Mutating an antibody against an Entamoeba thioredoxin

The target was a putative thioredoxin from Entamoeba: MEIKEQQEFLNTISNGRTIVFYHSSSCPSCRSIEPFFDEQVKLCQNEQLQFLKVNITDFPEIAQENNIRSVPTFVSYVNGVSTKRFTGAYRDEVERMISKNIKMLNE

The starting binder was an antibody Fv: VH: QVQLVQSGAEVKKPGSSVKVSCKASGGTFTEYYMHWVRQAPGQGLEWIGRILPGDDDTNYNQKFKGRATITADKSTSTAYMELSSLRSEDTAVYYCARRDADDSDSLYYWGQGTLVTVSS VL: QIQLTQSPSSLSASVGDRVTITCSASSSVGLLYWYQQKPGKAPKAWIYYTNNLESGVPSRFSGSGSGTDYTLTISSLQPEDFATYYCQQYFRAPLTFGGGTKVEIK

Co-folded model of the target and the binder:
């Protein structure tokens, strides 16, 4: 889900497990990995794992508060607290981040 | 503005181990993967693996799994690559490399390289 | 894992010549990267995302391609272009490089 308001971001990450894809409009590698990310979201639609997309150009305050210095950046949150982040269009690392969060939900 | 400075050349015997260091200055050490790449004399480039220093997450080329160990020390902004059970074909220049903070995903910053020579 | 095959492995050309280097992937990759390496030096990032020049790269260089077939072109070869050029993919781990193309000036 592409956020349209800052409160949407805050409400979503504050409870449960959320993976956030930080991107920008002028980021070719973001465009390259986005279809893969979207497919992972569809595969996880029956899990209690939430997914957000945040455009850092549209939401510079969210980027600043979360120390997002470059894109693409993927961050996992548990009850509002970031647990893991990485920068770069690494499909295998997106898969690993999702798998870890699903594993934690089932424990 | 990121600089990567590697440890000096090493001469090793077969069966021994080598540990190469890569000290980073400038930029943020913990948020970007540090990659290790080697180049045998007259040959091409071969990816060994990478580490995310912030949480010590690693990923290895399967060819080197079991022999290569990549670590990082956040307090000194230094990454390490250790290769065990050395053979003559491990003779190579070993590089550390990472991306720039800009939008490019290329390996933009490279260390100067560390020559490891394995000979009996 | 994705293999990258460069062609030719080496070439000799005169200053002013148009030079084309190819890189073929064993399966489709989305974006391709090119590096220049001079003897005794670390590789330098040269072209990212198939066709974007890194900062400081002369405009005589260009990249193109899609899917499995990519090229690096030098429109008018200069003496400082003597180097080995490597293609590289990030699409799937492990990261892989082409075997290199050595460009020599006649």
């Amino acid at each position: 889900m592409e956020i349209k308001e800052q409160q949407e971001f805050l409400n979503t990450i504050s409870n449960g497990r959320t993976i956030v894809f930080y991107h920008s409009s002028s980021c070719p590698s973001c465009r390259s990995i986005e279809p893969f990310f979207d497919e992972q979201v569809k595969l996880c639609q029956n899990e209690q794992l939430q997914f957000l997309k945040v455009n850092i150009t549209d939401f510079p305050e969210i980027a600043q508060e979360n120390n997002i210095r470059s894109v693409p950046t993927f961050v996992s949150y548990v009850n509002g607290v970031s647990t893991k982040r990485f920068t770069g269009a690494y499909r295998d690392e997106v898969e690993r981040m999702i798998s870890k969060n699903i594993k934690m939900l089932n424990e | 503005q990121v600089q990567l400075v590697q440890s000096g050349a090493e001469v090793k015997k077969p069966g021994s181990s080598v540990k190469v260091s890569c000290k980073a200055s400038g930029g943020t050490f913990t948020e970007y993967y540090m990659h290790w790449v080697r180049q045998a004399p007259g040959q091409g480039l071969e990816w060994i693996g990478r580490i995310l220093p912030g949480d010590d997450d690693t990923n290895y080329n399967q060819k080197f799994k079991g022999r290569a160990t990549i670590t990082a020390d956040k307090s000194t902004s230094t990454a390490y690559m250790e290769l065990s059970s050395l053979r003559s074909e491990d003779t190579a220049v070993y590089y550390c490399a990472r991306r720039d903070a800009d939008d490019s995903d290329s390996l933009y910053y490279w260390g100067q390289g560390t020559l490891v020579t394995v000979s009996s | 894992q994705i293999q990258l095959t460069q062609s030719p492995s080496s070439l000799s050309a005169s200053v002013g010549d148009r030079v084309t280097i190819t890189c073929s992937a064993s399966s489709s990759v989305g974006l391709l990267y090119w590096y220049q390496q001079k003897p005794g030096k670390a590789p330098k990032a040269w072209i990212y995302y198939t066709n974007n020049l890194e900062s400081g790269v002369p405009s005589r260089f260009s990249g193109s391609g899609s899917g499995t077939d990519y090229t690096l072109t030098i429109s008018s070869l200069q003496p400082e272009d003597f180097a080995t050029y490597y293609c590289q993919q990030y699409f799937r781990a492990p990261l892989t490089f082409g075997g290199g193309t050595k460009v020599e000036i006649k």

The site centered on the target's strand from Lys84 to Thr87, the loop carrying Tyr90, and a charged helix running from Arg91 to Lys100. Target Pro28, Ser29, Ser32, Arg69 and Ser70 also took part. Residues are numbered sequentially along each chain, without an antibody numbering scheme. All structures and binding effects were computed, and none was measured. Each step mutated the parent, meaning the best design up to that point.

The first step put arginine in place of light-chain Tyr49 in CDR-L2, which lay against target Pro28 and Ser29 and hydrogen-bonded to the serine. Predicted affinity was far lower, and the complex could not be modeled reliably. A flexible, charged side chain probably covered this uncharged patch less well than a flat ring.

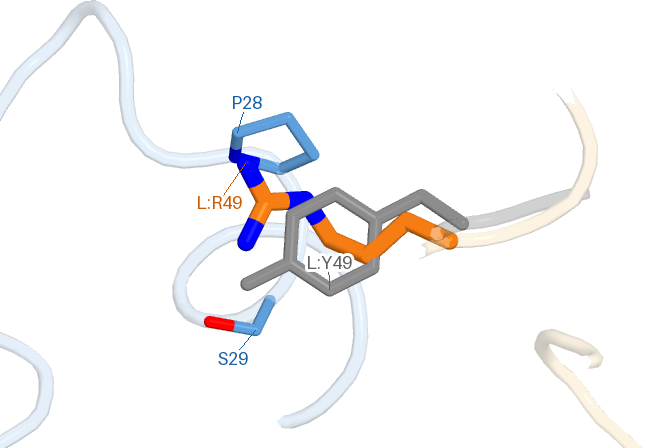
Arginine (orange) in place of light-chain Tyr49 (gray), with target Pro28 and Ser29 (blue). These views use one predicted model apiece and draw its polar contacts as dashes; only those that persist from model to model count as bonds in the text.

Next came aspartate in place of heavy-chain Leu52, a CDR-H2 residue resting on target Phe86. The variant scored far below the parent, with no dependable binding geometry. The likely cost was stripping water from a carboxylate beside a nonpolar ring.

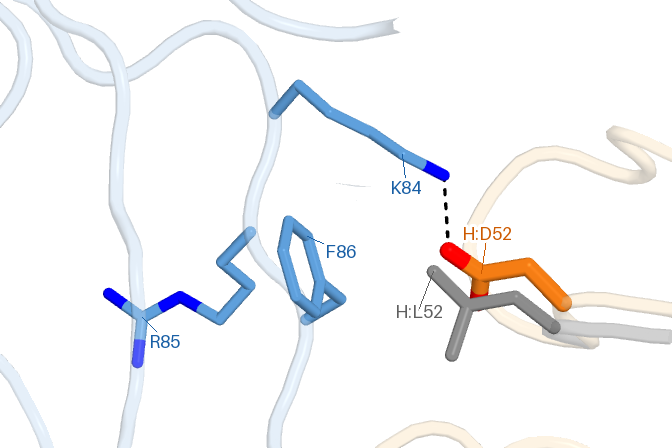
Aspartate in place of heavy-chain Leu52, with target Lys84, Arg85 and Phe86.

The third step combined phenylalanine in place of heavy-chain Tyr33 with alanine in place of heavy-chain Thr58. The CDR-H1 tyrosine contacted target Phe86, Tyr90 and Glu93 and hydrogen-bonded to the glutamate, while the threonine only grazed target Arg96. The pair was predicted to bind better and became the parent. Phenylalanine kept the packing without the hydrogen bond, and heavy-chain Asp57 gained a salt bridge to target Lys100. Burying the hydroxyl may have cost more than its bond repaid, though this step did not separate the mutations.

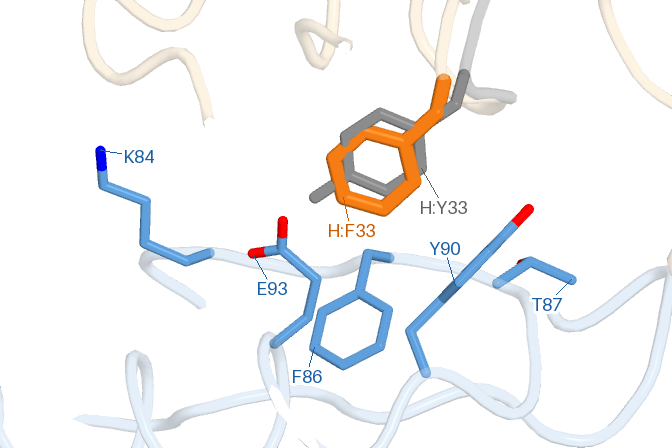
Phenylalanine in place of heavy-chain Tyr33, with target Phe86, Tyr90 and Glu93.

The fourth step placed asparagine at heavy-chain Arg50, histidine at heavy-chain Arg99 and methionine at light-chain Tyr90. Arg50 formed salt bridges with target Asp92 and Glu93 and, like the light-chain tyrosine, leaned on target Tyr90. Arg99 touched target Thr87. Predicted affinity was much lower, and the antibody's placement was uncertain. Losing the positive charge facing the acidic pair was one plausible cause.

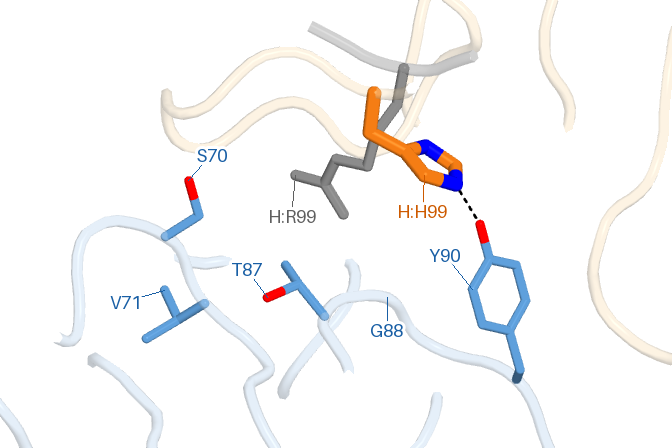
Histidine in place of heavy-chain Arg99, with target Ser70, Thr87 and Tyr90.

Lysine then went in place of heavy-chain Asp55, tyrosine in place of heavy-chain Asn59, and lysine in place of light-chain Tyr90. The old residues had, respectively, paired with target Lys84, hydrogen-bonded to target Asp92 and Glu93, and contacted target Tyr90. This variant was predicted to bind far worse and gave no trustworthy complex. Repulsion between the new heavy-chain lysine and target Lys84 may have contributed.

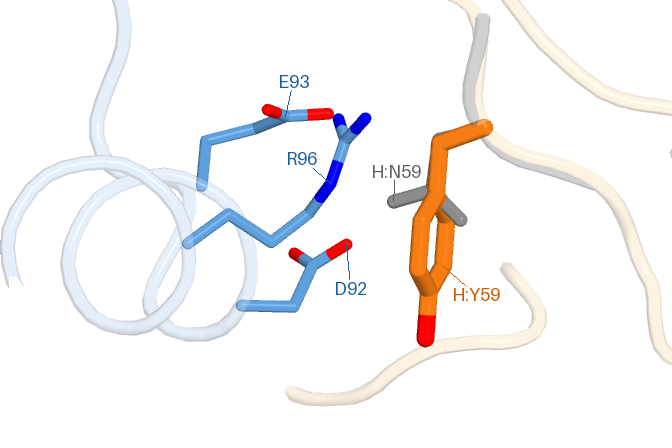
Tyrosine in place of heavy-chain Asn59, with target Asp92, Glu93 and Arg96.

The sixth step tried glutamine in place of heavy-chain Asp55, the partner of target Lys84. With it came serine in place of heavy-chain Thr28, which brushed target Arg69, and alanine in place of light-chain Phe91, which lay on target Arg91. It scored below the parent. Glutamine touched target Lys84 and hydrogen-bonded to the Arg85 backbone, serine made no lasting contact, and alanine still reached Arg91. The Asp55 salt bridge was gone, as was the one from heavy-chain Asp57 to target Lys100, so weaker charge pairing was a possible explanation.

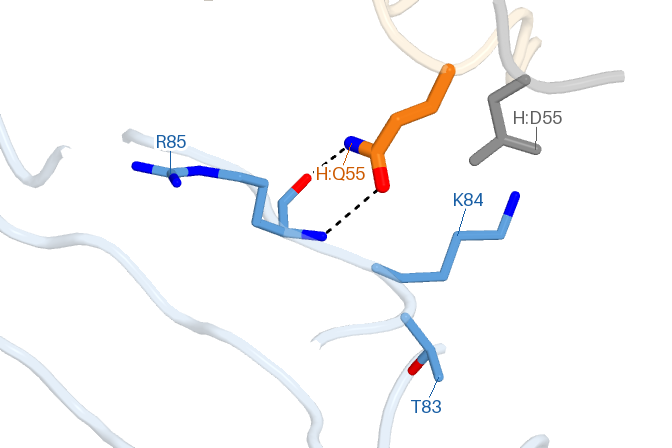
Glutamine in place of heavy-chain Asp55, with target Thr83, Lys84 and Arg85.

Leucine was next tried in place of heavy-chain Ala101 in CDR-H3, whose backbone hydrogen-bonded to target Ser70. Predicted affinity was about unchanged, and the parent was kept. Leucine only skimmed Ser70, suggesting that extra bulk found little to grip there.

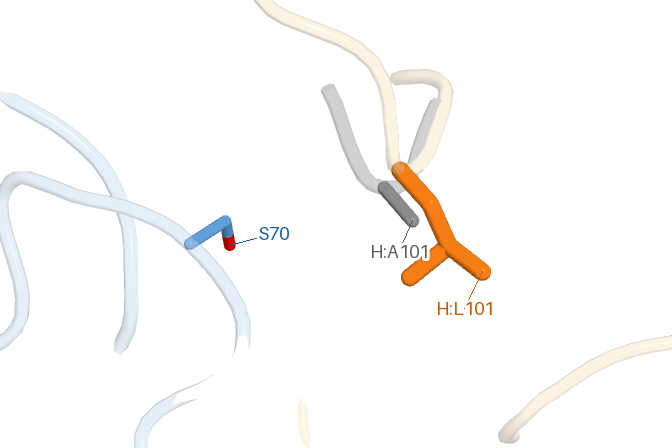
Leucine in place of heavy-chain Ala101, with target Ser70.

The eighth step put glutamate in place of heavy-chain Asp57, valine in place of heavy-chain Asp105, and threonine in place of light-chain Phe91. Asp57 formed salt bridges with target Arg96 and Lys100, Asp105 lightly touched target Ser29, Gly88 and Ala89, and Phe91 met target Arg91. The result scored far below the parent, without a reliable structure to explain why. Glutamate preserved the charge, but its extra length or either other mutation could have spoiled the fit.

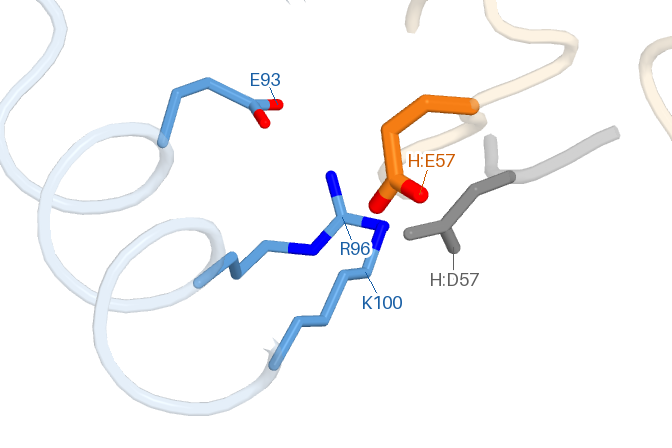
Glutamate in place of heavy-chain Asp57, with target Glu93, Arg96 and Lys100.

Aspartate in place of heavy-chain Asn59 was then paired with valine in place of light-chain Leu31. The asparagine hydrogen-bonded to target Asp92 and Glu93, and the CDR-L1 leucine covered target Ser29 and Ser32. Predicted affinity was far lower, and no clear binding mode emerged. An acid facing two acids was probably repelled, and the shorter valine may also have lost reach.

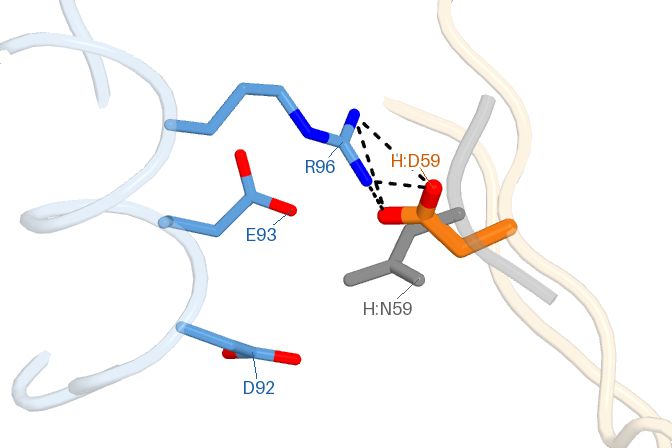
Aspartate in place of heavy-chain Asn59, with target Asp92, Glu93 and Arg96.

The tenth step put tyrosine in place of both heavy-chain Phe33 and heavy-chain Arg99. The former sat against target Phe86, Tyr90 and Glu93, the latter against target Thr87. The variant was predicted to bind much worse and could not be positioned with confidence. The restored hydroxyl, the new ring in CDR-H3, or both could have been responsible.

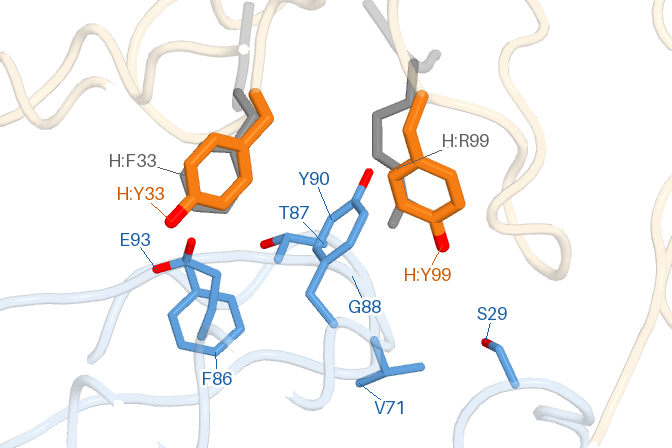
Tyrosines in place of heavy-chain Phe33 and Arg99, with target Phe86, Thr87, Tyr90 and Glu93.

Arginine in place of light-chain Tyr49 then returned alongside tyrosine in place of light-chain Phe91. Tyr49 had contacted target Pro28 and Ser29, and Phe91 target Arg91. This pair scored below the parent. Arginine kept the Pro28 contact but lost Ser29, while the new tyrosine stayed on Arg91 and added a backbone hydrogen bond to it. The loss at Ser29 seemed the likelier cause, in keeping with the first step.

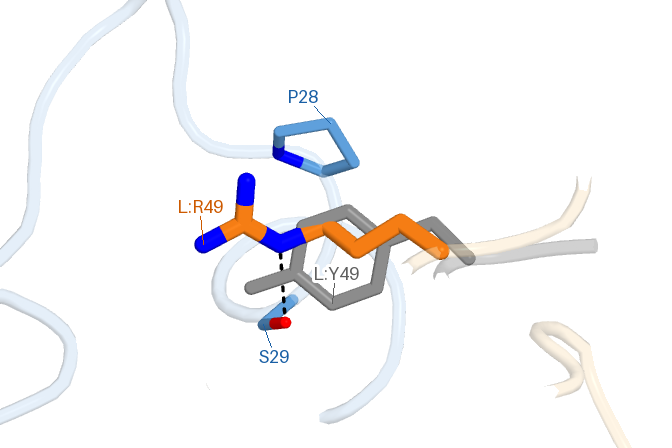
Arginine in place of light-chain Tyr49, with target Pro28 and Ser29.

The twelfth step put lysine in place of heavy-chain Phe33 and serine in place of light-chain Tyr49. The first ring had packed against target Phe86, Tyr90 and Glu93, the second against target Pro28 and Ser29. Predicted affinity was far lower, and the modeled complex was unreliable. Any attraction between lysine and Glu93 apparently could not make up for the missing aromatic surfaces.

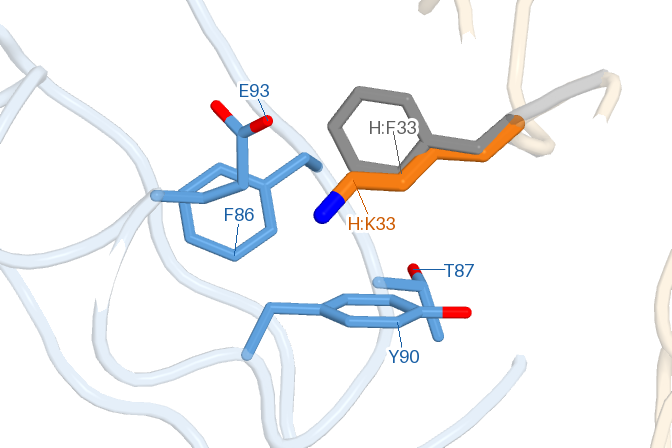
Lysine in place of heavy-chain Phe33, with target Phe86, Tyr90 and Glu93.

Glycine next went in place of heavy-chain Asp103, a CDR-H3 residue hydrogen-bonded to the backbone of target Val71. The variant scored above the parent and replaced it. Glycine made no persistent contact, but nearby heavy-chain Asp105 now settled against target Gly88. The loop may have benefited from added flexibility or from shedding a charge.

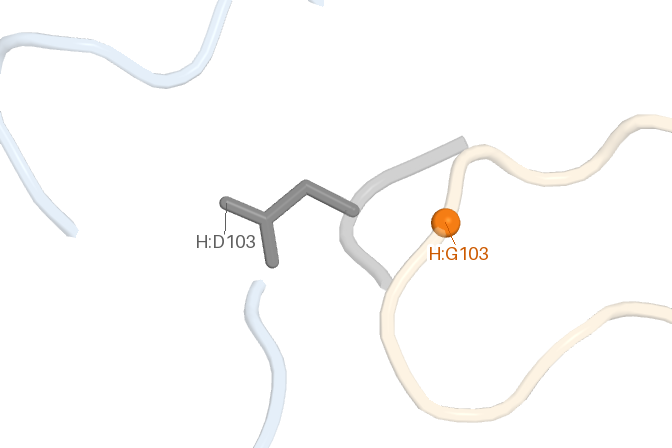
Glycine in place of heavy-chain Asp103.

On this parent, tyrosine was tried alone in place of heavy-chain Phe33, the ring against target Phe86, Tyr90 and Glu93. It was predicted to bind far worse, leaving no convincing complex. Because only a hydroxyl had been added, this isolated the preference for phenylalanine and suggested that the polar group was poorly accommodated.

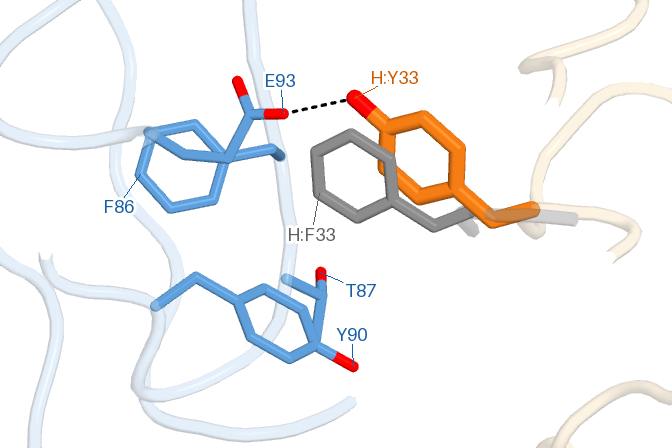
Tyrosine in place of heavy-chain Phe33, with target Phe86, Tyr90 and Glu93.

The fifteenth step put aspartate in place of both heavy-chain Leu52, which touched target Phe86, and light-chain Asn51, which had no regular partner. Predicted affinity was much lower. Heavy-chain Asp52 formed a salt bridge with target Lys84 instead of touching Phe86, and light-chain Asp51 stayed free. Although CDR-L3 gained polar contacts, heavy-chain His35 and Arg50 lost hold of target Tyr90, and Arg50 approached the like-charged target Arg96. Together with the second step, this suggested that a salt bridge could not replace the leucine's nonpolar packing.

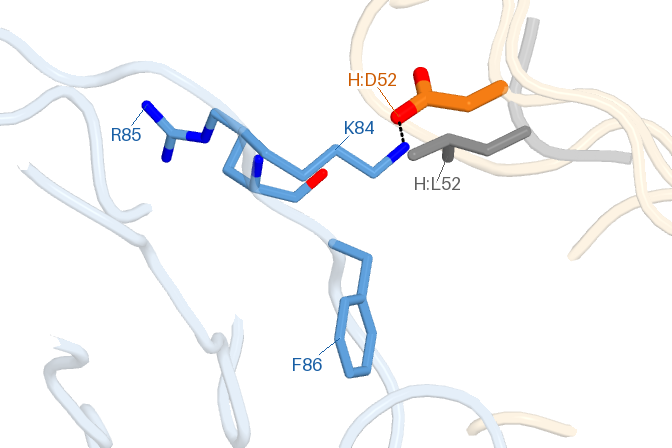
Aspartate in place of heavy-chain Leu52, with target Lys84, Arg85 and Phe86.

Glutamate then went in place of light-chain Tyr90, the CDR-L3 residue lying against target Tyr90. It scored about level with the parent and was not adopted. Glutamate barely reached target Ala89 and Tyr90. Target Asp92 lost its bonds to heavy-chain Arg50 and Asn59 but gained a salt bridge to light-chain Arg92, so the changes may have canceled out.

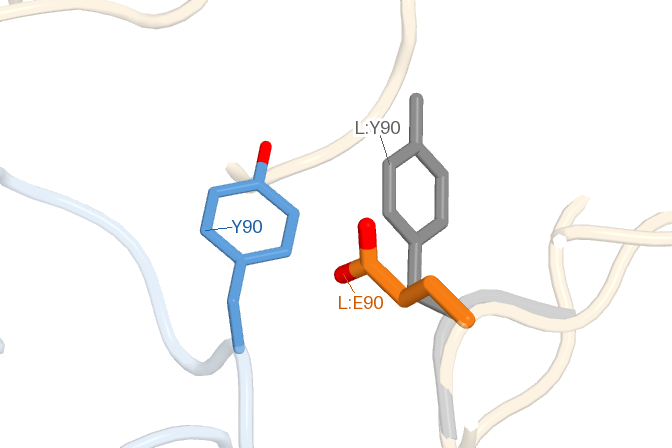
Glutamate in place of light-chain Tyr90, with target Tyr90.

The seventeenth step combined glutamate in place of light-chain Tyr90 with leucine in place of heavy-chain Tyr32 and lysine in place of light-chain Asn52. The light-chain tyrosine touched target Tyr90, Tyr32 lay on target Thr87 and hydrogen-bonded to target Ser70, and Asn52 had no stable contact. Predicted affinity was higher, and all three mutations were kept. Leucine retained only the Thr87 contact, lysine found no partner, and glutamate again grazed target Ala89 and Tyr90. Heavy-chain His35 lost its hydrogen bond to target Tyr90. These contacts did not explain the gain, and glutamate alone had been neutral.

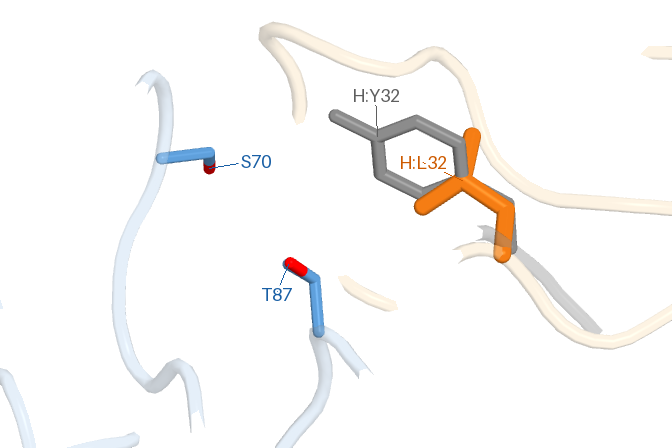
Leucine in place of heavy-chain Tyr32, with target Ser70 and Thr87.

That variant was the best overall, with a confidently modeled interface and a predicted affinity far higher than at the start. It carried heavy-chain Leu32, Phe33, Ala58 and Gly103, and light-chain Lys52 and Glu90: VH: QVQLVQSGAEVKKPGSSVKVSCKASGGTFTELFMHWVRQAPGQGLEWIGRILPGDDDANYNQKFKGRATITADKSTSTAYMELSSLRSEDTAVYYCARRDADGSDSLYYWGQGTLVTVSS VL: QIQLTQSPSSLSASVGDRVTITCSASSSVGLLYWYQQKPGKAPKAWIYYTNKLESGVPSRFSGSGSGTDYTLTISSLQPEDFATYYCQQEFRAPLTFGGGTKVEIK

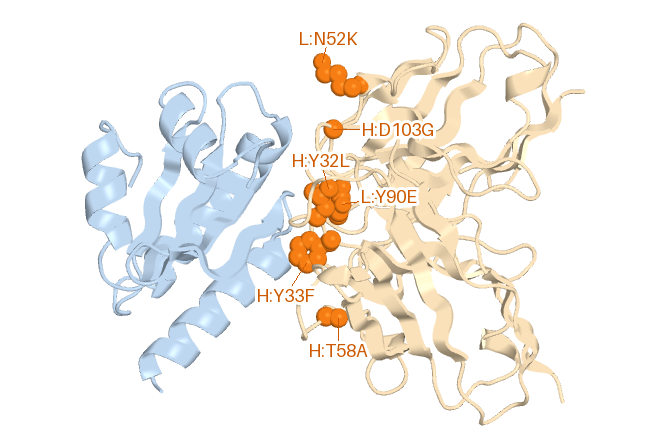
The final complex, with the target pale blue, the binder pale orange and the side chains that differ from the start as orange spheres.

The predictions favored a nonpolar center, with heavy-chain Phe33 against target Phe86 and Tyr90 and heavy-chain Leu52 against Phe86. Around it they favored matched charges: heavy-chain Glu31, Asp55 and Asp57 facing target Arg85, Lys84 and the Arg96 and Lys100 pair, respectively, and heavy-chain Arg50 with neutral Asn59 facing target Glu93. Support for these polar positions came from modeled contacts and combined mutations, so it was less direct. In the light chain, the preferred designs kept Tyr49 on target Pro28 and Ser29, Leu31 beside it, and Phe91 on target Arg91.

The predictions argued against a hydroxyl or charge at heavy-chain position 33, an acid at heavy-chain 52, arginine at light-chain 49, and probably like charges facing each other across the interface. They left room for change at heavy-chain 32 and 101 and light-chain 90, and preferred glycine to aspartate at heavy-chain 103. Every adopted step gave up a hydrogen bond, so preserving the central packing and the surrounding charge pairs appeared to matter more than keeping each polar contact.